# Shaping a nanobody against a copper(I)-binding protein

The surface our nanobody covered was a set of strands and neighboring loops on a copper(I)-binding protein from Sulfuricellaceae. Methionines and other nonpolar side chains lay there alongside a histidine, an arginine and several glutamates. Every structure here was modelled, and each verdict on binding was a prediction drawn from the modelled interface rather than a measurement.

Target: MLCTLLFSGSNALAKSDNLTVSKAWVRATVPGQEVSGAFMDLTSKTNARLIKAESPVAEIVEIHSMSMQNGVMNMREIKELDLPAGKTIQLAPGGFHIMLINLSKQLKAGDSIPIKLTIKEAGNTDSVISIDAKVK

Starting nanobody: QVQLQESGGGLVQAGGSLRLSCAASGIDISIALMAWYRQTPGKQRERIAIISFSGVAKYVDSVKGRFTISRDDAKNTMYLQMNSLIPEDTAVYYCNLQGVATRGNGLFWGRGTQVTVSS

The predicted pose of the binder on its target:
Amino acid sequence: MLCTLLFSGSNALAKSDNLTVSKAWVRATVPGQEVSGAFMDLTSKTNARLIKAESPVAEIVEIHSMSMQNGVMNMREIKELDLPAGKTIQLAPGGFHIMLINLSKQLKAGDSIPIKLTIKEAGNTDSVISIDAKVK
Amino acid sequence: QVQLQESGGGLVQAGGSLRLSCAASGIDISIALMAWYRQTPGKQRERIAIISFSGVAKYVDSVKGRFTISRDDAKNTMYLQMNSLIPEDTAVYYCNLQGVATRGNGLFWGRGTQVTVSS
Repeated sequence: MLCTLLFSGSNALAKSDNLTVSKAWVRATVPGQEVSGAFMDLTSKTNARLIKAESPVAEIVEIHSMSMQNGVMNMREIKELDLPAGKTIQLAPGGFHIMLINLSKQLKAGDSIPIKLTIKEAGNTDSVISIDAKVK
Repeated sequence: QVQLQESGGGLVQAGGSLRLSCAASGIDISIALMAWYRQTPGKQRERIAIISFSGVAKYVDSVKGRFTISRDDAKNTMYLQMNSLIPEDTAVYYCNLQGVATRGNGLFWGRGTQVTVSS
């Protein structure tokens, strides 16, 4: 009987008492590419803010918004992302996302990328949540 | 179609300065990671400077303090200010643009511009 441990890397899940991170993934790169995006769903039980992201594979990590204005894409770094209590906030292509910049290696499909998220809860302390995101 | 055109290369005496420009067309650089590379004969192309979407710049040690990368998104142009040039800076300099990963990968190169530093 063959027991296959199927790691569904497209569905990395990390929890704290108040935060769920689900569906975490990172876009694979071609050789020579030094930038990629990280995407996930964030749901907080309480009002919170995502204020920082880090990964050992990238020297610079930026939280971005993206919108279309007058037919032109407008991408902007934001210092924090609101996580209203009870709402799932999607970081997805074409919307909010985490940009991984100055990559130390090519990101290949099937790799697991550690990402550290810093969350500030309403008026209180920062918490740090570590996740593994599957490259696809 | 995306095109990158470098300009500002040439011959300069050691200790001198040059400013390279990279004009982009077919893409708005505000959504792109931009970098300068250089290549000397017989060596691999080296990234010497990179500038993020928000303007955060990083440099290799050999040019840190002498070179400054910048971007002017309104003019759709990236720059490299090169000061205190030495003969070892002689190379072909390439503009590099990496697009946003929202619709797949985009990796684009200019044709290069020669910089020659004489002693």

Numbering ran sequentially along each chain, without an antibody scheme. Mutations were always in the nanobody, and each mutant was built on and compared with the best so far, the working design.

At the outset, CDR1 lay against the target's Met73, Met75 and Val35, CDR2 covered the region around its Glu62 and His64, and CDR3 followed its stretch from Arg27 to Val35. The nanobody's framework Tyr37 and Arg47 both held the target's Glu34.

## Asp28→Tyr

We began in CDR1, where Asp28 only grazed the target's Val72. In our computational screen, Asp28→Tyr was predicted to leave binding about unchanged.

The tyrosine rested against Val72, and neighboring residues gained contacts, but the nanobody's Phe53 lost the target's Val35 and Ile101. Gains and losses may have cancelled, and Asp28 stayed.

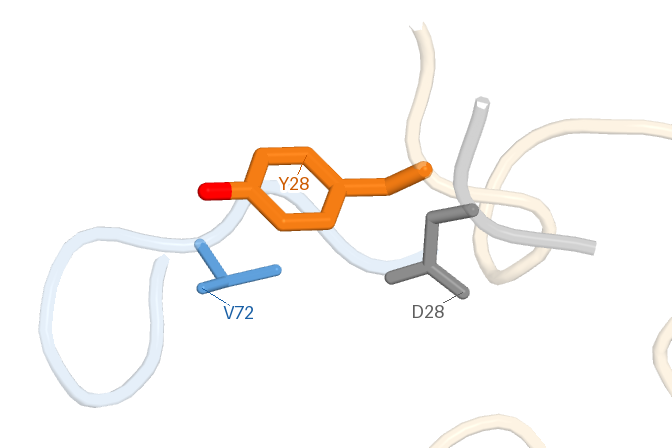
Asp28→Tyr beside the target's Val72, with the old side chain gray, the new one orange and target residues blue. In every panel, a dashed line is a polar contact in that particular model; the text goes by what most predictions agree on, which may be fewer bonds.

## Ile31→Phe, Phe53→Lys, Gln98→Lys and Thr102→Tyr

Ile31 lay against the target's Met73 and Met75, and Phe53 against its Val35, His64, Met75, Met99 and Ile101. Gln98 hydrogen-bonded to the target backbone at Glu34 and Val35, while Thr102 made only glancing contacts. Carrying these mutations, the modelled complex appeared less stable than the working design.

The nanobody bound in a different pose. Phe31 kept only Met75, Lys53 kept only Val35, and Lys98 found no lasting partner, although Tyr102 reached the target's Arg27, Met66 and Met73. A charge on a largely nonpolar patch was plausibly costly, but no mutation was isolated.

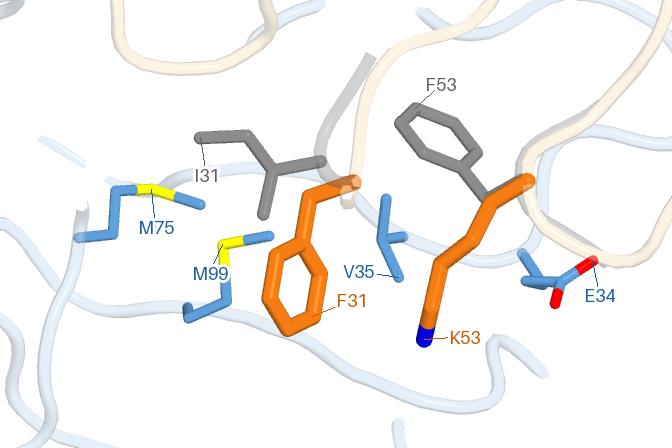
Phe53→Lys and Ile31→Phe near the target's Glu34, Val35, Met75 and Met99, with the old binder laid onto the new pose.

## Ser54→Thr

In CDR2, Ser54 hydrogen-bonded to the target's Glu62 and Glu77. The expected effect of Ser54→Thr on affinity was detrimental.

The mutant could not be placed reliably on the target. Threonine retained the hydroxyl, so its branching methyl group may have crowded this spot or strained the loop.

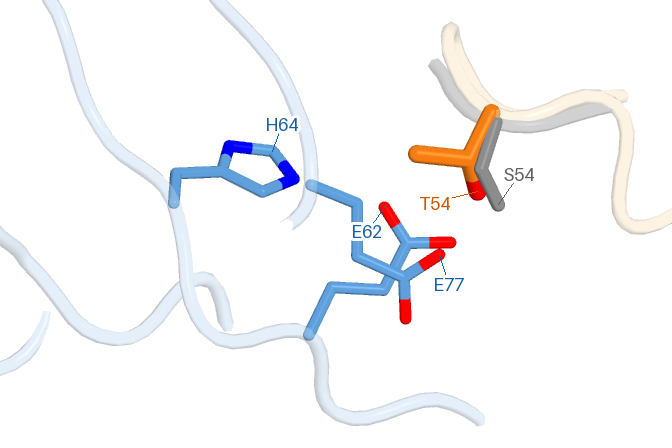
Ser54→Thr near the target's Glu62, His64 and Glu77, with the mutant laid onto the earlier design's pose.

## Leu33→His

Leu33, in CDR1, nestled against the target's Glu34, Val35 and Ile101. Our screen predicted that Leu33→His would weaken binding.

No trustworthy binding arrangement emerged. A rigid, polar ring was probably a poor substitute for leucine against valine and isoleucine.

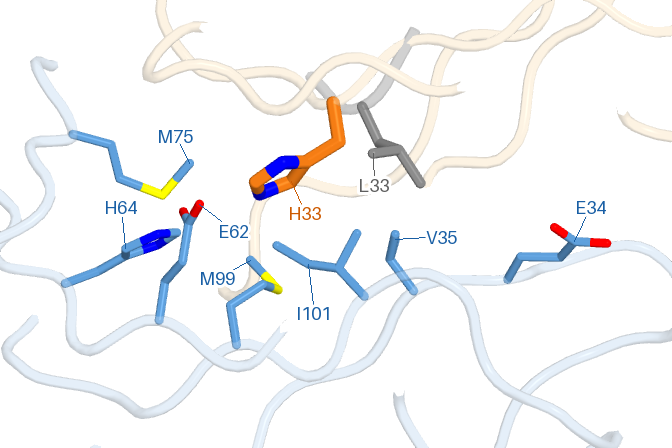
Leu33→His with target residues including Glu34, Val35 and Ile101.

## Leu33→Arg, Phe53→Val, Val56→Met and Ala101→Gly

Leu33 and Phe53 shared the target's Val35 and Ile101, Val56 leaned on its Ile60, and the backbone of Ala101 bonded to its Arg27. With all of them replaced, the modelled complex appeared far less stable than the working design.

Again the placement was uncertain. Arginine at 33, like histidine, brought polarity to a nonpolar contact, though the blame could not be divided among the mutations.

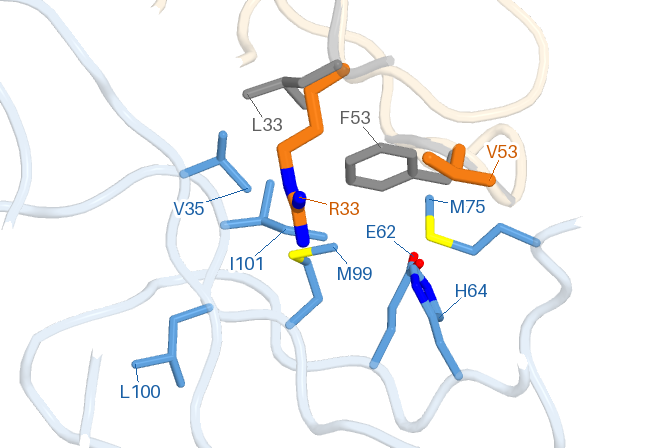
Phe53→Val and Leu33→Arg near the target's Val35, His64, Met99 and Ile101, with the mutant laid onto the earlier design's pose.

## Val56→Gly, Gly99→Leu, Asn105→Thr and Leu107→Thr

Val56 covered the target's Ile60. In CDR3, Gly99 brushed the target's Val35, Asn105 hydrogen-bonded to its Gln33 and Ala28 backbone, and Leu107 lay over its Gly32. The predicted effect on affinity was unfavorable.

The model settled on no dependable pose. Removing nonpolar bulk at 56 and 107, shortening 105 or enlarging 99 could each have contributed.

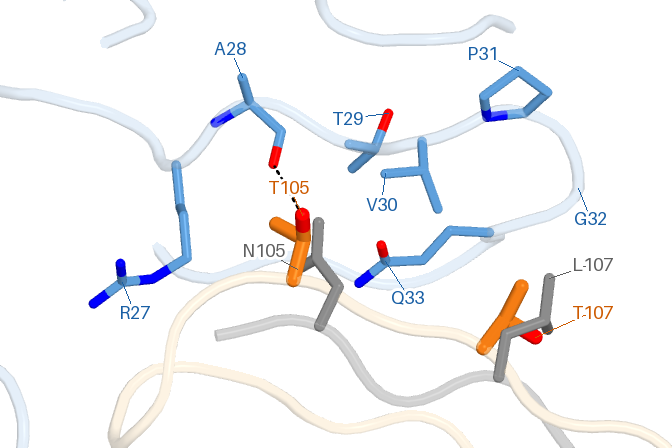
Asn105→Thr and Leu107→Thr along the target's stretch from Arg27 to Gln33.

## Gly99→Ser

Here Gly99, with its faint contact to the target's Val35, changed alone. In the screen, Gly99→Ser was predicted to make little difference to binding.

The serine just skimmed the target's Gln33, and the nanobody's Ile31 slipped off the target's Met73. A small side chain seemed tolerated without adding anything, and we kept glycine.

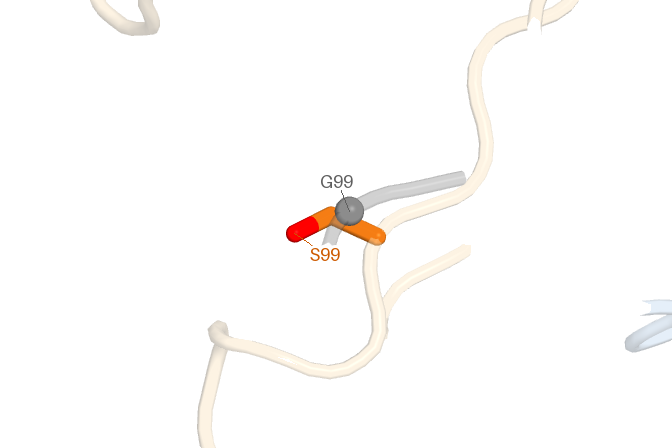
Gly99→Ser, with no target residue close enough to be drawn.

## Phe53→His

Phe53 spanned the target's Val35, His64, Met75, Met99 and Ile101. Carrying Phe53→His, the modelled complex looked less stable than the working design.

Histidine held on to His64 and Met75 alone, and the nanobody's Lys58 lost its close packing with the target's Glu59. The more polar ring probably suited this greasy patch less well.

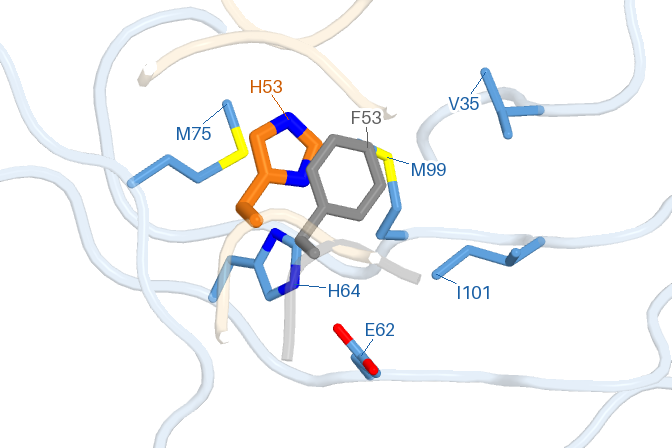
Phe53→His among the target's Val35, Glu62, His64, Met75, Met99 and Ile101.

## Phe53→Pro

The same phenylalanine, with its broad reach from the target's Val35 to Met99 and Ile101, was replaced by proline. The expected effect on affinity was strongly beneficial, and this became the working design.

Proline itself touched less, just His64 and Met99. Elsewhere, the nanobody's Ile50 gained the target's Asn102, and its Val100 gained Ser36 and Gly37, while the Ile31 contact with Met73 and the Ser54 bond to Glu77 disappeared. A compact, nonpolar ring may have stiffened CDR2 and let the other loops seat better. Histidine had also shed contacts, so shrinking the footprint was not explanation enough.

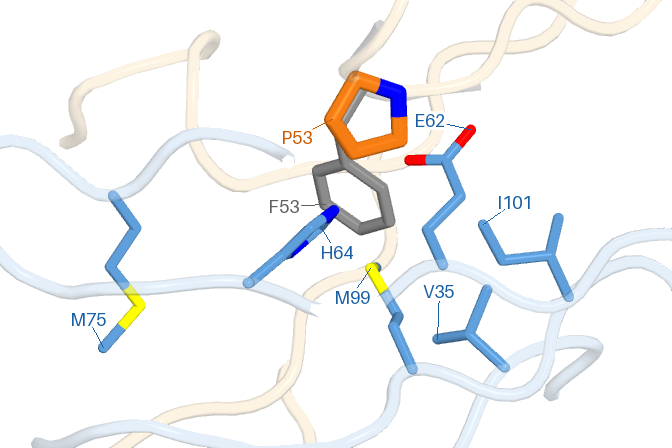
Phe53→Pro among the target's Val35, Glu62, His64, Met75, Met99 and Ile101.

## Ile50→Val, Gly104→Tyr, Asn105→Lys and Gly106→Val

Ile50 now touched the target's Asn102. Asn105 lay against its Arg27 and bonded to its Ala28 backbone, while Gly104 and Gly106 lightly met Arg27 and Gln33, respectively. Our screen predicted that these mutations would greatly weaken binding.

Lys105 preserved the asparagine's contacts, but Val50, Tyr104 and Val106 had no stable partners. The nanobody's Ala101 lost its bond to Arg27, despite some gains elsewhere. Perhaps CDR3 needed its glycines to bend, but that was not tested separately.

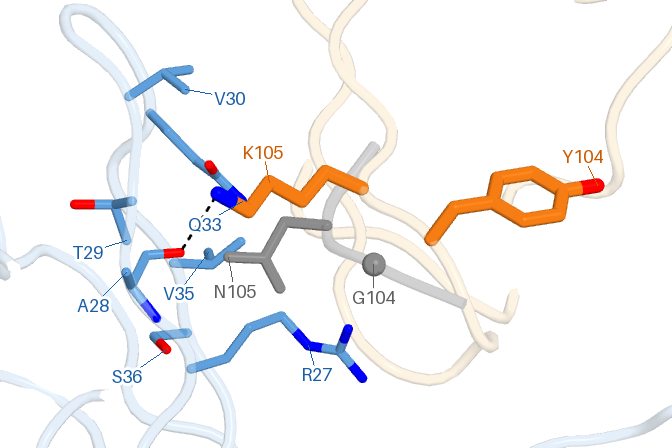
Asn105→Lys and Gly104→Tyr near the target's Arg27, Ala28, Gln33 and Val35.

## Arg103→Lys

Arg103, in CDR3, had no persistent contact with the target. With Arg103→Lys, the modelled complex appeared about as stable as the working design.

Lysine was equally unengaged, as one might expect when exchanging positive side chains outside the contact surface. Arginine stayed.

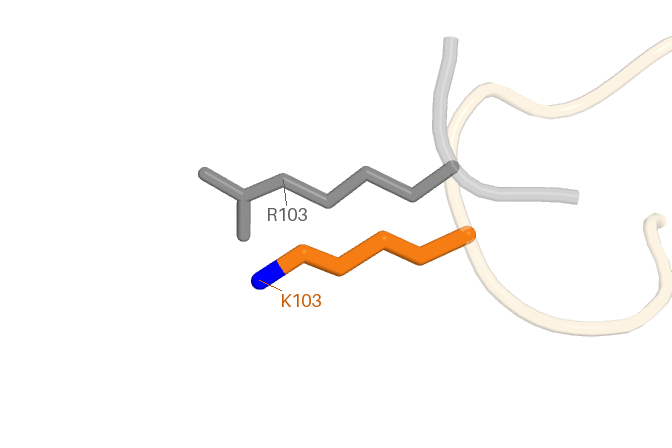
Arg103→Lys, with no target residue near enough to appear.

## Ile31→Phe, Ser54→Lys, Arg103→Ile and Leu107→Gln

Ile31 rested on the target's Met75 and Leu107 on its Gln33. Ser54 bonded to its Glu62 and touched Glu77, while Arg103 was free. The predicted effect on affinity was detrimental.

The pose shifted. Phe31 met the target's Asn74 and Met75, and CDR1 formed backbone bonds with its Met73, but the nanobody lost contacts with the target's Ile101 and Asn102. Ile103 and Gln107 made only fleeting contacts. Lys54 engaged neither glutamate, suggesting that opposite charge was no guarantee of fit, although its own cost was unknown.

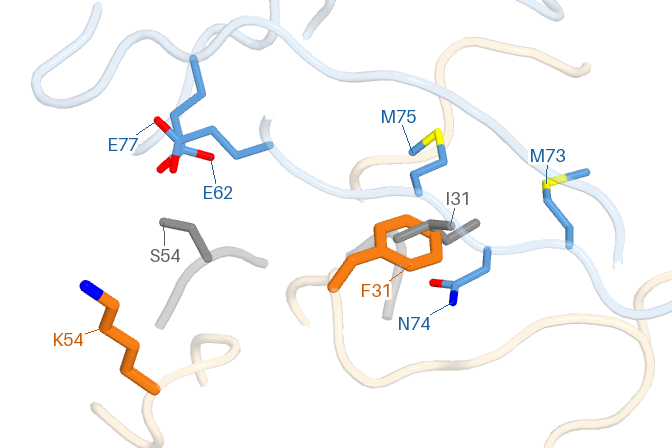
Ile31→Phe and Ser54→Lys near the target's Glu62, Met73, Asn74, Met75 and Glu77.

## Ala101→Asp

The nanobody's Ala101 hydrogen-bonded through its backbone to the target's Arg27. In our screen, Ala101→Asp was predicted to weaken binding.

Aspartate hardly reached Arg27, forming no salt bridge, and the backbone bond was gone. The charged side chain may have disturbed the loop without earning anything in return.

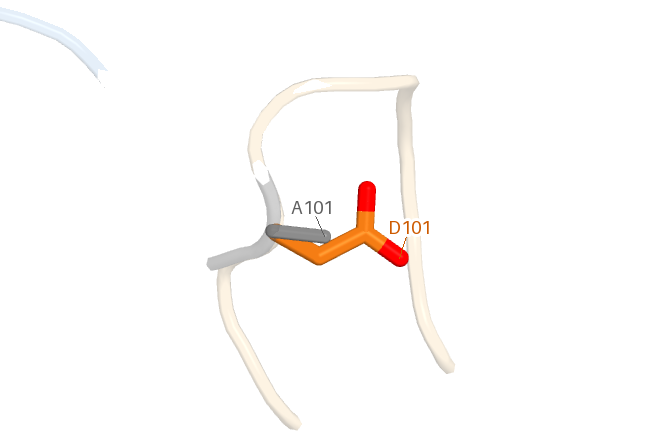
Ala101→Asp, with no target residue within drawing range.

## Gly99→Thr

The nanobody's Gly99 still only brushed the target's Val35. Carrying Gly99→Thr, the modelled complex appeared more stable than the working design, and the mutation was carried forward.

Threonine itself merely grazed the target's Gln33 and Val35, but its neighbors rearranged. Val100 settled against Val35, and the backbones of Val100 and Thr102 took over from Ala101 in bonding to the target's Arg27. Since serine had been neutral, albeit before Pro53 arrived, threonine's branching may have helped shape CDR3.

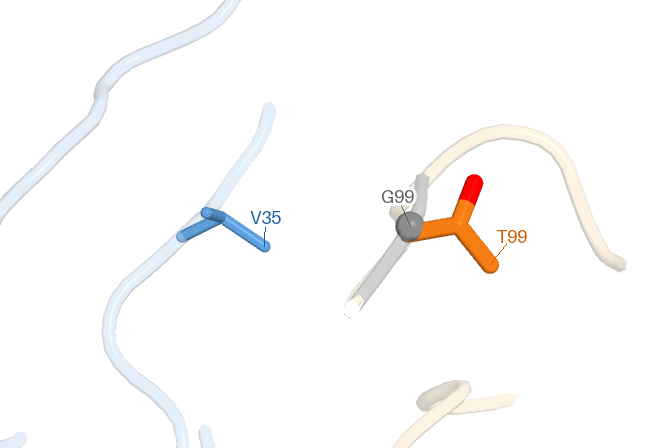
Gly99→Thr beside the target's Val35.

## Asp28→Ser, Ser54→Gly, Arg103→Glu and Leu107→Ile

Ser54 bonded to the target's Glu62 through both backbone and side chain, and touched its Glu77. The others made only light contacts: Asp28 with the target's Val72 to Asn74, Arg103 with its Arg27, and Leu107 with its Val30 to Gln33. The expected effect on affinity was beneficial, and all four entered the working design.

Ser28 hydrogen-bonded to Asn74, Ile107 sat against Gln33, and Gly54 kept the backbone bond to Glu62. Glu103 had no steady partner. The nanobody's Ile31 regained the target's Met73, while its Val100 lost Met99. Closer fits at 28 and 107, or relief of crowding at 54, could explain the gain, but none could claim it alone.

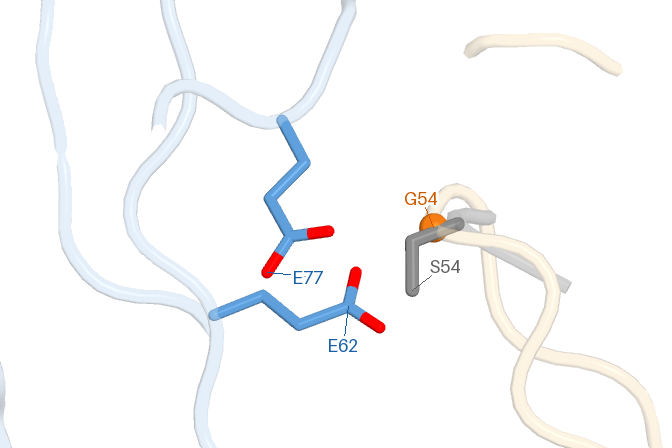
Ser54→Gly beside the target's Glu62 and Glu77.

## Gly54→Phe

Gly54 met the target through a backbone hydrogen bond to Glu62. Our screen predicted that Gly54→Phe would sharply weaken binding.

The ring pressed against the target's Glu62, His64, Arg76 and Glu77, but the hydrogen bond vanished. Covering charged groups with a bulky hydrophobe probably cost more than the contact repaid. As with threonine and lysine, a residue larger than serine here accompanied a worse prediction.

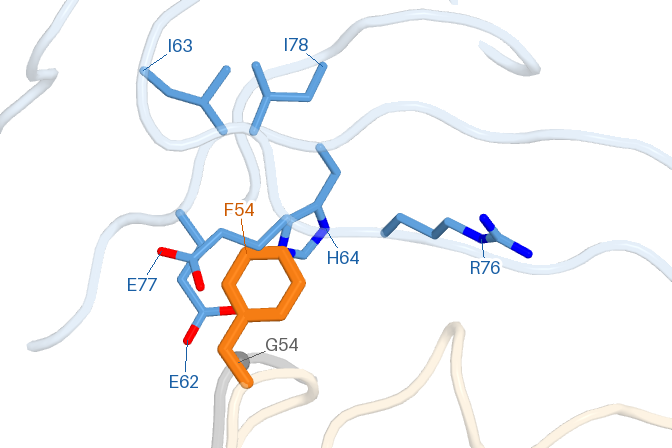
Gly54→Phe among target residues including Glu62, His64, Arg76 and Glu77.

## The resulting design

The best design carried Asp28→Ser, Phe53→Pro, Ser54→Gly, Gly99→Thr, Arg103→Glu and Leu107→Ile. It was predicted to bind far better than the starting nanobody, with a confidently modelled interface.

Final nanobody: QVQLQESGGGLVQAGGSLRLSCAASGISISIALMAWYRQTPGKQRERIAIISPGGVAKYVDSVKGRFTISRDDAKNTMYLQMNSLIPEDTAVYYCNLQTVATEGNGIFWGRGTQVTVSS

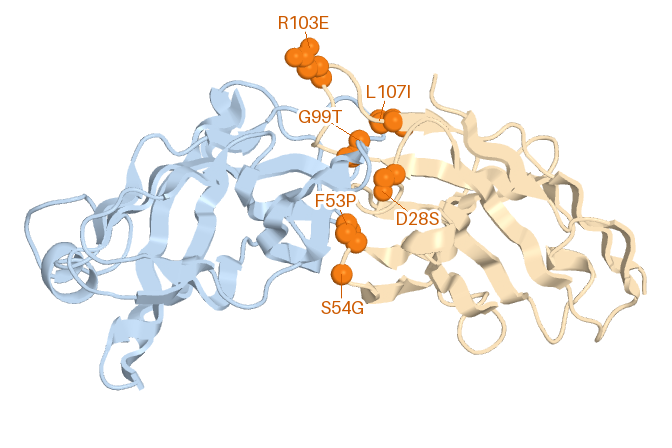
The whole final complex, with the target pale blue, the nanobody pale orange and side chains that differ from the start as orange spheres.

## What this target wants

The predictions favored nonpolar side chains over the target's nonpolar center: the nanobody's Ile31 on Met73 and Met75, Leu33 on Val35 and Ile101, and a compact Pro53 on His64, Met75 and Met99. Beside the target's Glu62, they favored a very small residue at 54 that kept its hydrogen bond. In CDR3 they favored threonine at 99, with Val100 lying along the target's Val35 to Gly37 and bonding through its backbone to Arg27.

Other contacts surrounded these in the best model, though their individual worth was not tested. The nanobody's Tyr37, Arg47 and Gln98 held the target's Glu34, Ser52 bonded to Glu62, Lys58 paired with Glu59, and Ser28 and Ser30 bonded to Asn74. Its Ile50, Val56 and Ile107 covered the target's Asn102, Ile60 and Gln33, respectively.

The predictions argued against polar or charged residues at 33 and 53, bulk at 54, aspartate at 101 and, more tentatively, replacing the glycines at 104 and 106. Above all, they favored residues that seemed to help a whole loop fit, even when the side chain itself touched little.